# A Strand-Pairing Minibinder for a DUF4352 Protein

A phenylalanine of the target lay at the heart of this site. Its backbone paired with a binder strand, and a binder helix rested against it. The target was a DUF4352 domain-containing protein from Moraxellaceae, possibly a single domain of it, and the binder had 85 residues. Every structure was modeled, and every verdict on binding was a prediction drawn from the modeled interface, not a measurement.

Target sequence: MINRFGSSPGKLHDARLYGFLLDLDPKTFNLNVLLYIHLFSDFKSNKYCLEKGLVVFENASIDKFSITNDLGSGQFYIIDYVVENLGNEKFKFTFAFNDSSIDLVITAENIKLITSGLVEEKEEQFLPTDWLNLLN

Starting binder: GFSFDKKYDYKLRLEPPDDDDDSSHPRWRFFFFFFDDDDETDKEEFDLRVLYDLFKAALKLFFELNGITLSEEEAERIASRFFRI

This is the structural model for those sequences.
Amino acid sequence: MINRFGSSPGKLHDARLYGFLLDLDPKTFNLNVLLYIHLFSDFKSNKYCLEKGLVVFENASIDKFSITNDLGSGQFYIIDYVVENLGNEKFKFTFAFNDSSIDLVITAENIKLITSGLVEEKEEQFLPTDWLNLLN
Amino acid sequence: GFSFDKKYDYKLRLEPPDDDDDSSHPRWRFFFFFFDDDDETDKEEFDLRVLYDLFKAALKLFFELNGITLSEEEAERIASRFFRI
């Protein structure tokens, strides 16, 4: 599934952010920013339907980033994002999270969503796996 | 890979380029993951400046692993391309 830009970020609504990767090509100095997420698709029979995903920002830079409160739980849920066309095939993505103390603004040429294809049913909004292995 | 623990319930990991067949086009990777932490002590702010400084340090390390020592000015010039400081 690919979300290039523009419209509603509905597929990322209530997704959980687990971490991110700054992935630099040392030959071109192009940076990709990857967000490690789970997607939330449904709640039924007292279980959450969750799917691992990666949000890929291609040829990107980070305009804003902060975590200013104690978020010891690590539960960062995406509400939505807004896209601004900056011209020259660049777009600015401004994220809103469940906690106003979290800021993330990324400028990039493209955005993609890559999903695992496996929906898991969990009693909690948590997929307890080693996220570092998703890129291998 | 390197791992840096922070009070913000995350670990920073740096992975040097692999020297297998794909090493002709290696990528330099700088990971942040947010982990649950049952220690509810005072937290540190983790903002763009902190992230930038960590990234700059990682760049210096990656270049050193490839036989190149960056000056502070060179590291700043490269790192500042990716952050709106």
């Amino acid at each position: 599934m690919i979300n290039r830009f523009g419209s509603s970020p509905g597929k990322l609504h209530d997704a959980r952010l687990y971490g991110f990767l700054l992935d630099l090509d040392p030959k071109t100095f192009n940076l990709n920013v990857l967000l490690y997420i789970h997607l939330f698709s449904d709640f039924k029979s007292n279980k959450y339907c969750l799917e691992k995903g990666l949000v890929v920002f291609e040829n990107a830079s980070i305009d804003k980033f902060s975590i200013t409160n104690d978020l010891g739980s690590g539960q960062f849920y995406i509400i939505d994002y807004v896209v601004e066309n900056l011209g020259n095939e660049k777009f600015k993505f401004t994220f809103a999270f469940n906690d106003s103390s979290i800021d993330l603004v990324i400028t990039a040429e493209n955005i993609k969503l890559i999903t695992s294809g496996l929906v898991e049913e969990k009693e909690e909004q948590f997929l307890p796996t080693d996220w570092l292995n998703l890129l291998n | 890979g390197f791992s840096f623990d922070k009070k913000y319930d995350y670990k920073l990991r740096l992975e040097p380029p692999d020297d297998d067949d794909d090493s002709s086009h290696p990528r330099w990777r700088f990971f942040f993951f947010f982990f649950d932490d049952d220690d509810e002590t005072d937290k540190e702010e983790f903002d763009l400046r902190v992230l930038y400084d960590l990234f700059k340090a990682a760049l210096k390390l990656f270049f050193e692993l490839n036989g190149i020592t960056l000056s502070e000015e060179e590291a700043e010039r490269i790192a500042s391309r990716f952050f709106r400081i």

Each variant was compared with its parent sequence, the best design up to that point.

## The paired strands and their neighbors

The first variant combined F32I and F82L. Binder Phe32 had paired with target Phe20, while Phe82 had touched target Leu24, Phe29 and Leu31 and formed a backbone bond to Ile62. The variant was expected to bind far less avidly than the parent sequence. No reliable complex emerged, leaving the cause unresolved.

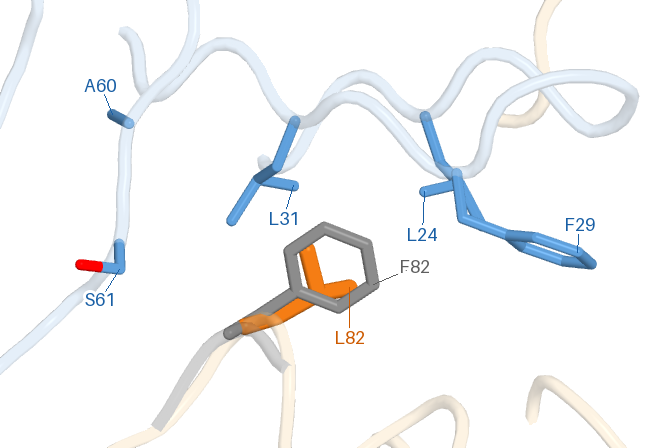
F82L near target Leu24, Phe29 and Leu31, with the old side chain gray, the new one orange and target residues blue. Each close-up shows one of several predicted models, with close polar atoms joined by dashes; the discussion ignores those that don't recur across predictions.

F32V revisited the binder position facing target Phe20, and K43D replaced a lysine touching target Asn69. Predicted affinity rose above that of the parent sequence, and both substitutions were carried forward. Val32 kept the pairing and the contact with Phe20, while Asp43 made no lasting contact. Valine favors strands and may have sufficed in place of the ring, although the credit could not be divided.

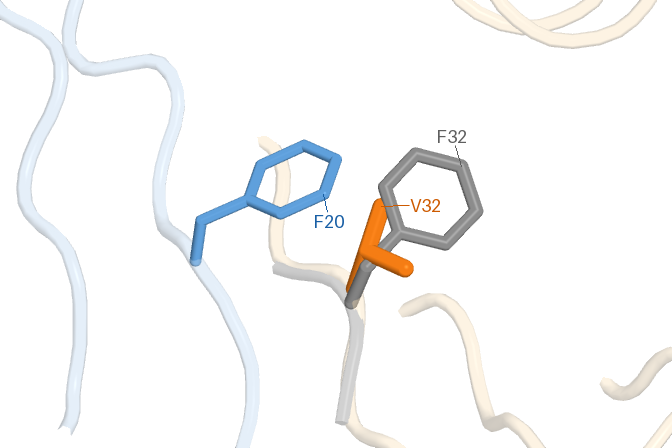
F32V beside target Phe20.

K11R changed a binder lysine with no stable target contact, and F30L a residue paired with and touching target Leu22. With both in place, the binder was predicted to underperform the parent sequence. Leu30 preserved its contacts and Arg11 found none. Binder Arg27 lost its hydrogen bond to the backbone of target Asp23, so a nearby shift may have contributed.

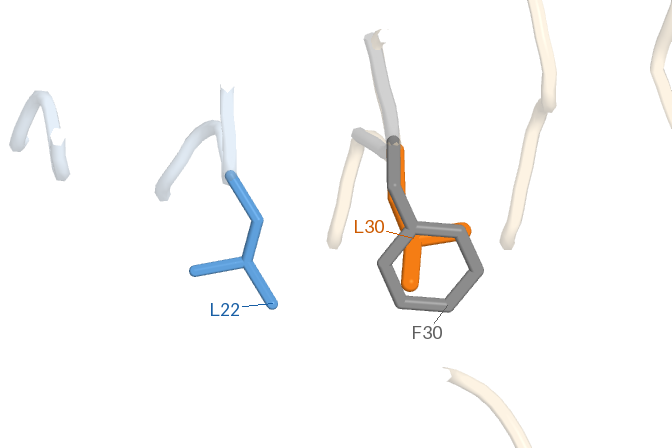
F30L beside target Leu22.

L12V and E44P altered binder residues that had no persistent hold on the target. This binder was expected to bind less avidly than the parent sequence. Pro44 only grazed target Asn69, and Val12 stayed clear. Binder Arg27 loosened against target Asp23 and Trp28 left target Pro26, but the contacts did not show why.

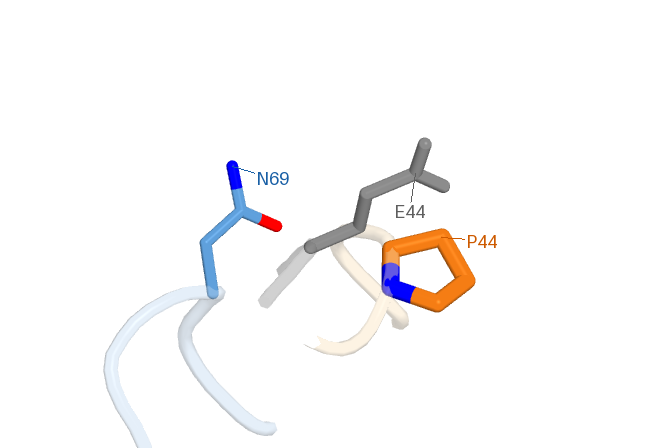
E44P near target Asn69.

F30L returned with F55T, replacing binder phenylalanines that both touched target Leu22. The variant's computed affinity sank far below that of the parent sequence. Leu30 again held its contacts, whereas Thr55 lost the target. A small, polar threonine probably covered this greasy patch poorly.

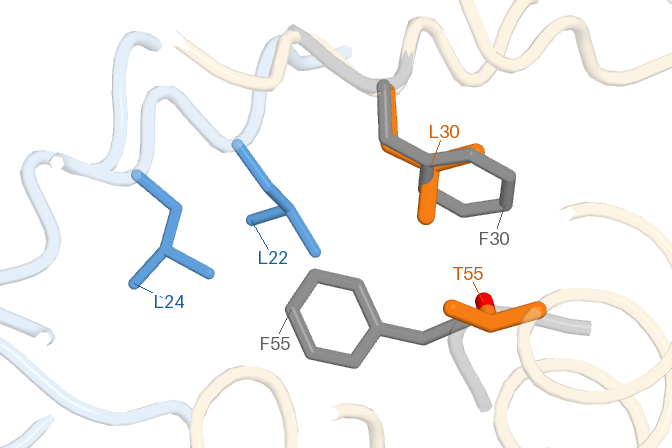
F30L and F55T near target Leu22 and Leu24.

## Loops and helices flanking the sheet

R27A removed a binder arginine that formed salt bridges with target Asp23 and Asp25, and I78L changed a helix residue touching target Phe29. With these in place, the binder was predicted to underperform the parent sequence badly. It could not be placed with confidence. Losing the positive charge beside the aspartates was a plausible cause, but was not tested alone.

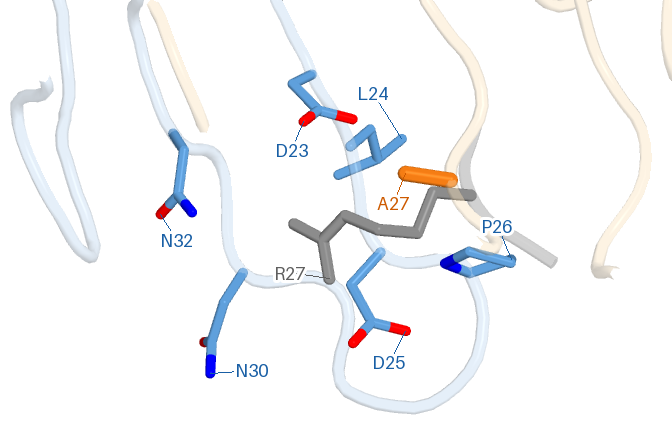
R27A near target Asp23, Leu24 and Asp25.

E45L replaced a binder glutamate lying against target Thr68, while F55L shrank the side chain resting on target Leu22. The variant was expected to bind much less avidly than the parent sequence. The model gave no trustworthy arrangement to inspect, though the result echoed the earlier loss of the Phe55 ring.

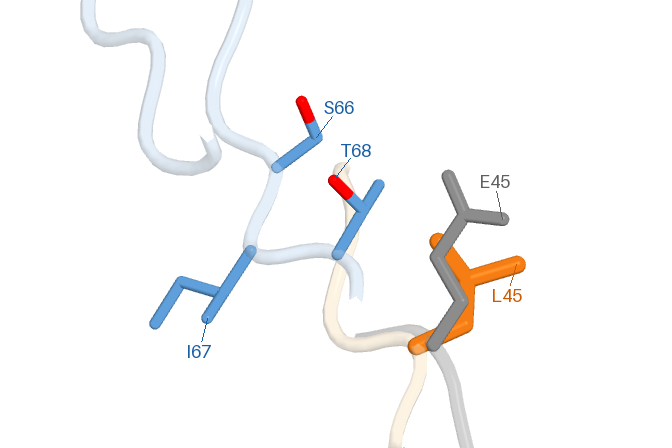
E45L near target Ser66, Ile67 and Thr68.

F35I and L51I came next. Binder Phe35 had touched target Leu132, and Leu51 had met target Phe20 and Phe65. Predicted affinity fell far below that of the parent sequence. Ile35 merely brushed Leu132 and Leu135, while Ile51 kept its partners. Thinner coverage of the target's helix may have mattered, as may isoleucine's poorer fit within the binder's helix.

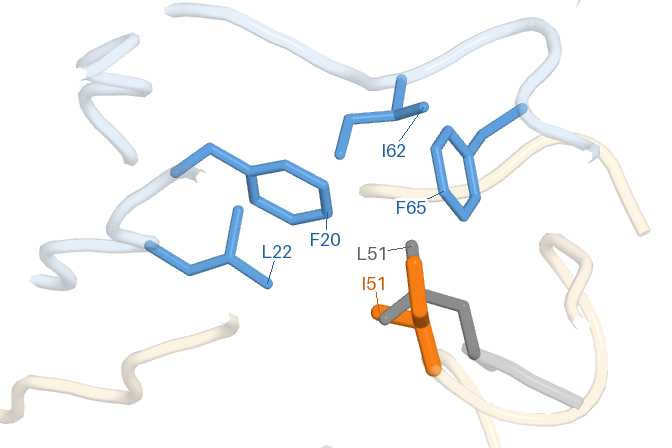
L51I among target Phe20, Leu22, Ile62 and Phe65.

D36N, F46T and F63L altered the binder's salt bridge to target Arg16, a residue touching target Phe65 and paired with Ile67, and a contact with target Phe29, respectively. So changed, the binder was predicted to underperform the parent sequence by a wide margin. Neutral Asn36 traded the salt bridge for a hydrogen bond to the backbone of target Gly72. Thr46 stayed engaged, but Leu63 lost Phe29. Either loss could have been costly.

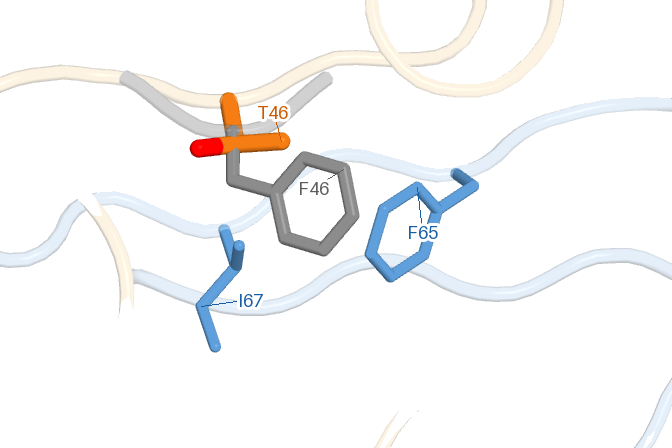
F46T beside target Phe65 and Ile67.

## The surface around target Leu22 and Leu24

W28L, E44P and F82H were made together. Binder Trp28 had paired with target Leu24 and touched it and Pro26, Glu44 had been free, and Phe82 had met target Leu24, Phe29 and Leu31. The variant was expected to bind more avidly and became the parent sequence. Leu28 retained the backbone pairing, and Pro44 skimmed target Asn69. His82 stayed against Leu24 and Leu31 and added a hydrogen bond to the backbone of Phe29. A ring with a polar nitrogen may have suited that spot, although no substitution was isolated.

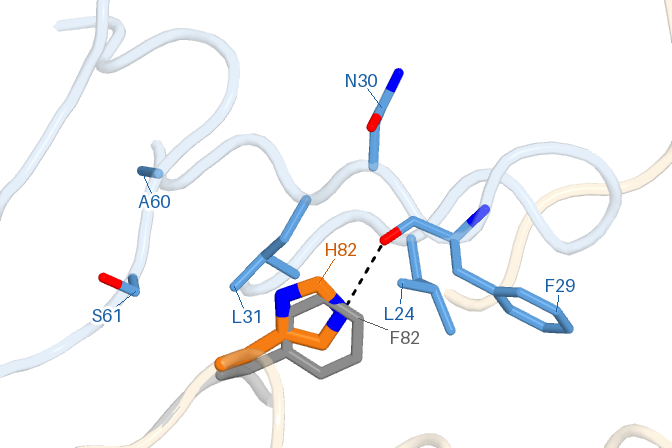
F82H near target Leu24, Phe29, Asn30 and Leu31.

R13A and L59Y changed binder residues that lightly touched target Leu134 and Leu24, respectively. Computed affinity dropped far below that of the parent sequence. Ala13 lost contact, while Tyr59 settled against target Leu24 and Phe29. The added contact did not explain the decline; crowding by tyrosine or loss of the arginine may have been responsible.

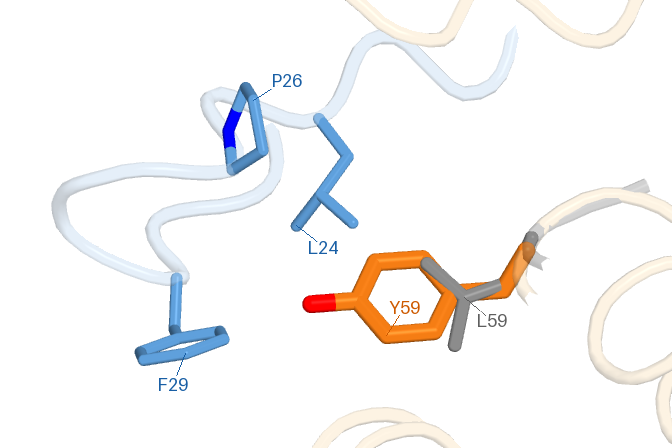
L59Y near target Leu24, Pro26 and Phe29.

F30M replaced the binder ring on target Leu22, and R81L an arginine lying against target Phe29. With both in place, the binder was predicted to roughly match the parent sequence, which was retained. Met30 kept only its backbone pairing, and Leu81 just reached target Phe29 and Ser61. Neither original side chain seemed essential.

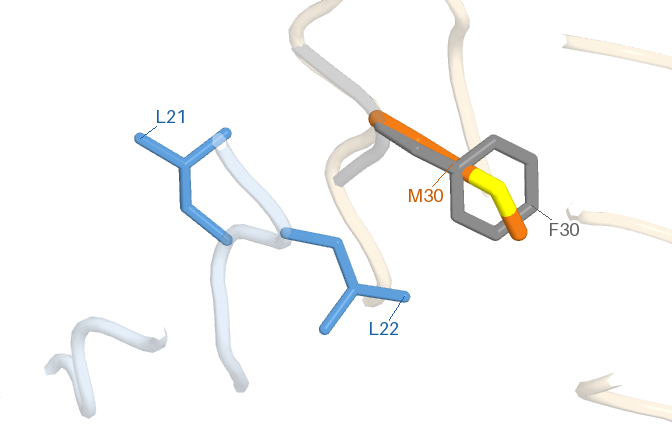
F30M beside target Leu21 and Leu22.

F30E, D36H and D47I followed. Binder Phe30 had covered target Leu22, Asp36 had bridged to target Arg16 and touched Gln75, and Asp47 had met target Ser66. The variant was expected to bind far less avidly than the parent sequence. Ile47 reached target Phe65, Ile67 and Phe76, but His36 lacked the salt bridge and Glu30 kept only its pairing. Removing the charge by Arg16 and adding one by Leu22 were both plausible penalties.

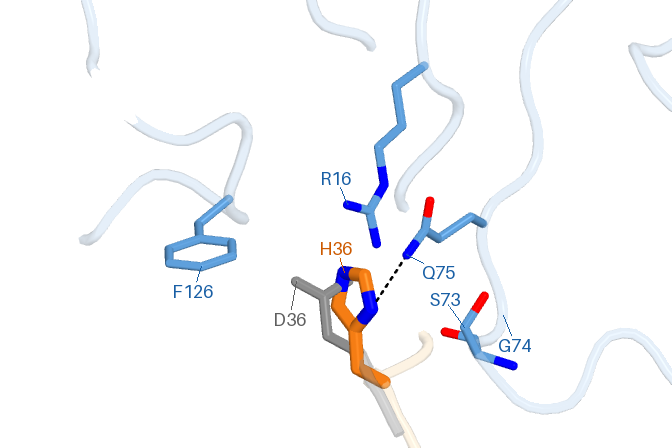
D36H near target Arg16, Ser73 and Gln75.

R13I, F55W and H82M changed the binder's faint contact with target Leu134, its ring on target Leu22 and Leu24, and its histidine bonded to target Phe29. Predicted affinity sank far below that of the parent sequence. Ile13 lost contact, Trp55 extended to target Leu31, and Met82 kept nonpolar contacts without the side-chain hydrogen bond. Binder Arg27 also lost its salt bridge to target Asp25. Extra bulk apparently did not offset the polar losses.

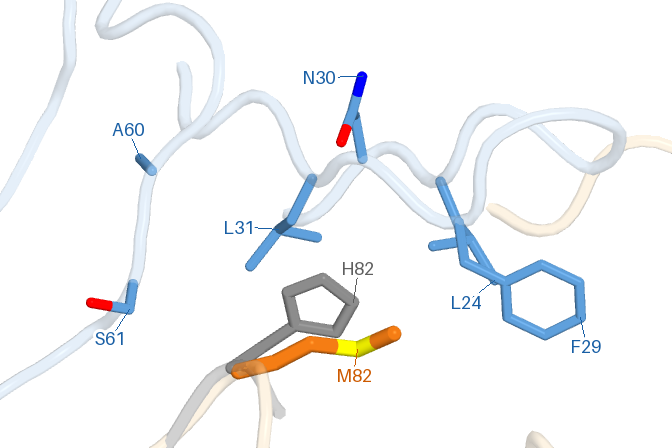
H82M near target Leu24, Phe29, Asn30 and Leu31.

L51F and F55Y enlarged neighboring helix residues. Binder Leu51 had touched target Phe20, Leu22 and Phe65, and Phe55 had touched Leu22 and Leu24. With both in place, the binder was predicted to fall far short of the parent sequence. Each new ring reached only Leu22, suggesting that the larger pair kept the helix from seating as before.

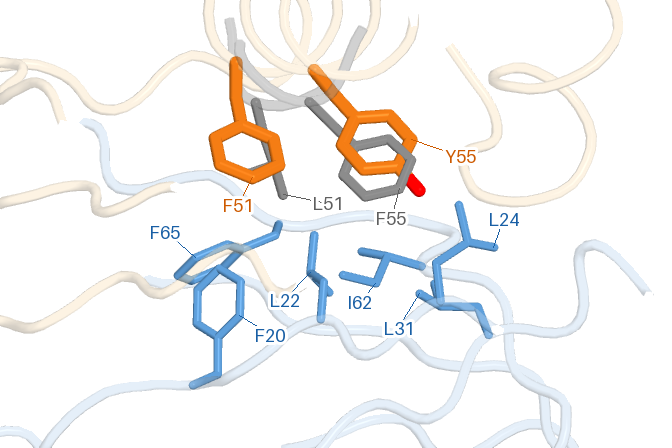
L51F and F55Y near target Phe20, Leu22, Leu24 and Phe65.

## The binder strand and the loop beyond it

F30L was paired with F33L, exchanging binder rings that lay against target Leu22 and against target Trp131 and Leu135, respectively. The variant was expected to bind about as avidly as the parent sequence and was not kept. Leu30 held Leu22, while Leu33 met target Leu132 and Leu135. Leucine seemed adequate at both positions, which hinted that earlier F30L variants had suffered from their other substitutions.

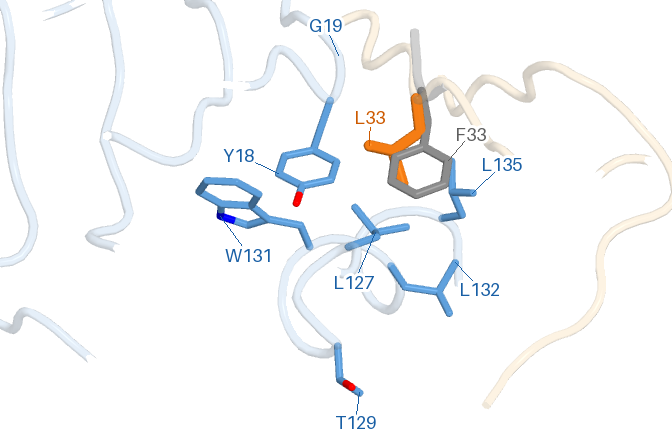
F33L near target Trp131, Leu132 and Leu135.

K11G, F30L and F34P were then combined. Binder Lys11 had hydrogen-bonded to the backbone of target Leu135 and Asn136, and Phe30 had touched target Leu22. Phe34 had paired with target Tyr18 and nestled among residues including Leu17, Phe20, Ile67 and Phe76. Computed affinity fell below that of the parent sequence. Gly11 lost contact, Leu30 held on, and Pro34 touched only Ile67. Proline lacks an amide hydrogen, which probably broke the pairing, and the binder's Asp36 also lost target Arg16.

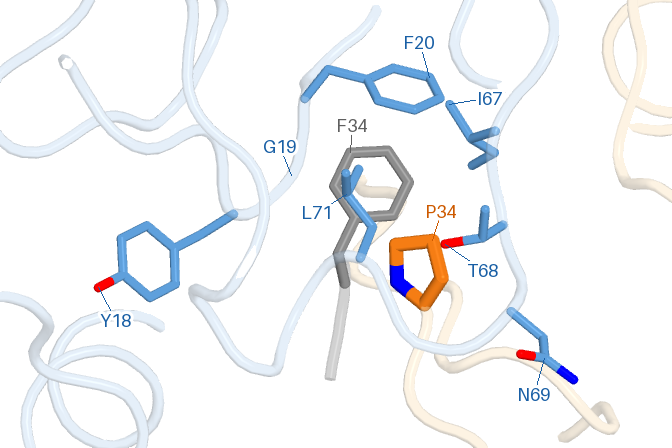
F34P near target Tyr18, Gly19, Phe20 and Ile67.

R29K and D36E preserved charge while changing side-chain shape. Binder Arg29 had touched target Leu21 and formed a salt bridge with Asp23, while Asp36 had bridged to target Arg16 and touched Gln75. With both in place, the binder was predicted to outperform the parent sequence, and both were kept. The salt bridges survived, Lys29 lay against Asp23, and Glu36 added a hydrogen bond to Gln75. Glutamate's longer reach may have helped, though lysine could have shared the credit.

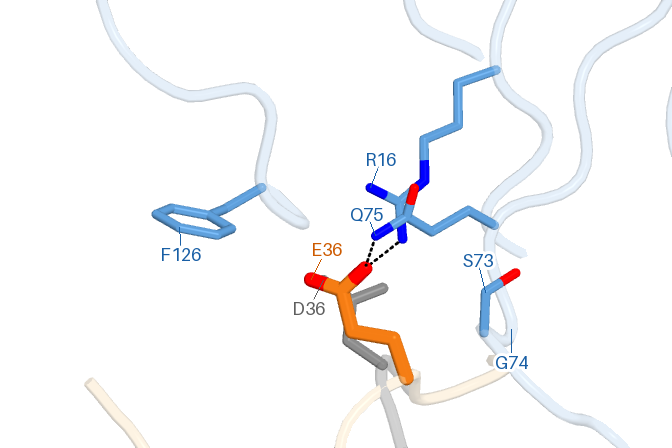
D36E near target Arg16, Ser73 and Gln75.

## What this target wants

That last variant was the best overall, carrying W28L, R29K, F32V, D36E, K43D, E44P and F82H. It was predicted to bind far better than the starting design, with a confidently modeled interface.

Final binder: GFSFDKKYDYKLRLEPPDDDDDSSHPRLKFFVFFFEDDDETDDPEFDLRVLYDLFKAALKLFFELNGITLSEEEAERIASRHFRI

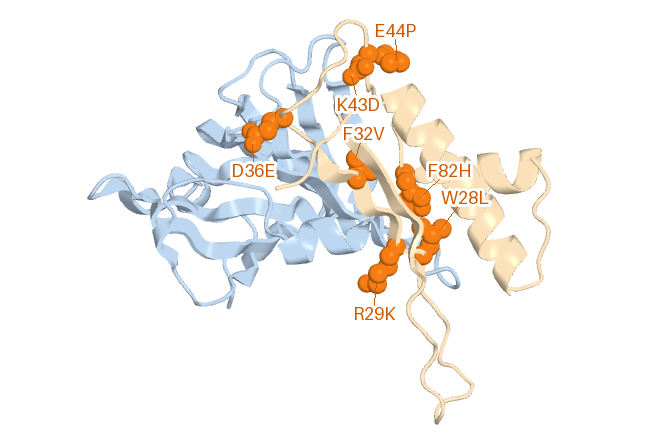
The final complex, with the target pale blue, the binder pale orange and side chains that differ from the start shown as orange spheres.

The predictions favored an unbroken binder strand, with positions 28, 30, 32 and 34 pairing with target Leu24, Leu22, Phe20 and Tyr18. Modest nonpolar side chains served at binder positions 28, 30, 32 and 33, while the best designs kept Phe34 in its hydrophobic pocket and Phe35 against the target's helix. Further backbone bonds joined binder positions 46, 48, 82 and 84 to target Ile67, Phe65 and Ile62.

On the binder's first helix, the predictions favored Leu51 and Phe55 over the nonpolar surface of target Phe20, Leu22, Leu24 and Phe65. Around the rim, they favored positive charges at binder positions 27 and 29 facing target Asp23 and Asp25, an acid at 36 facing target Arg16, and histidine at 82 bonding to the backbone of target Phe29.

They disfavored proline at binder position 34, a charge at 30, loss of the rim salt bridges, and every replacement tried at 13, 51 or 55. Because substitutions always came in groups, each of these preferences remained an inference.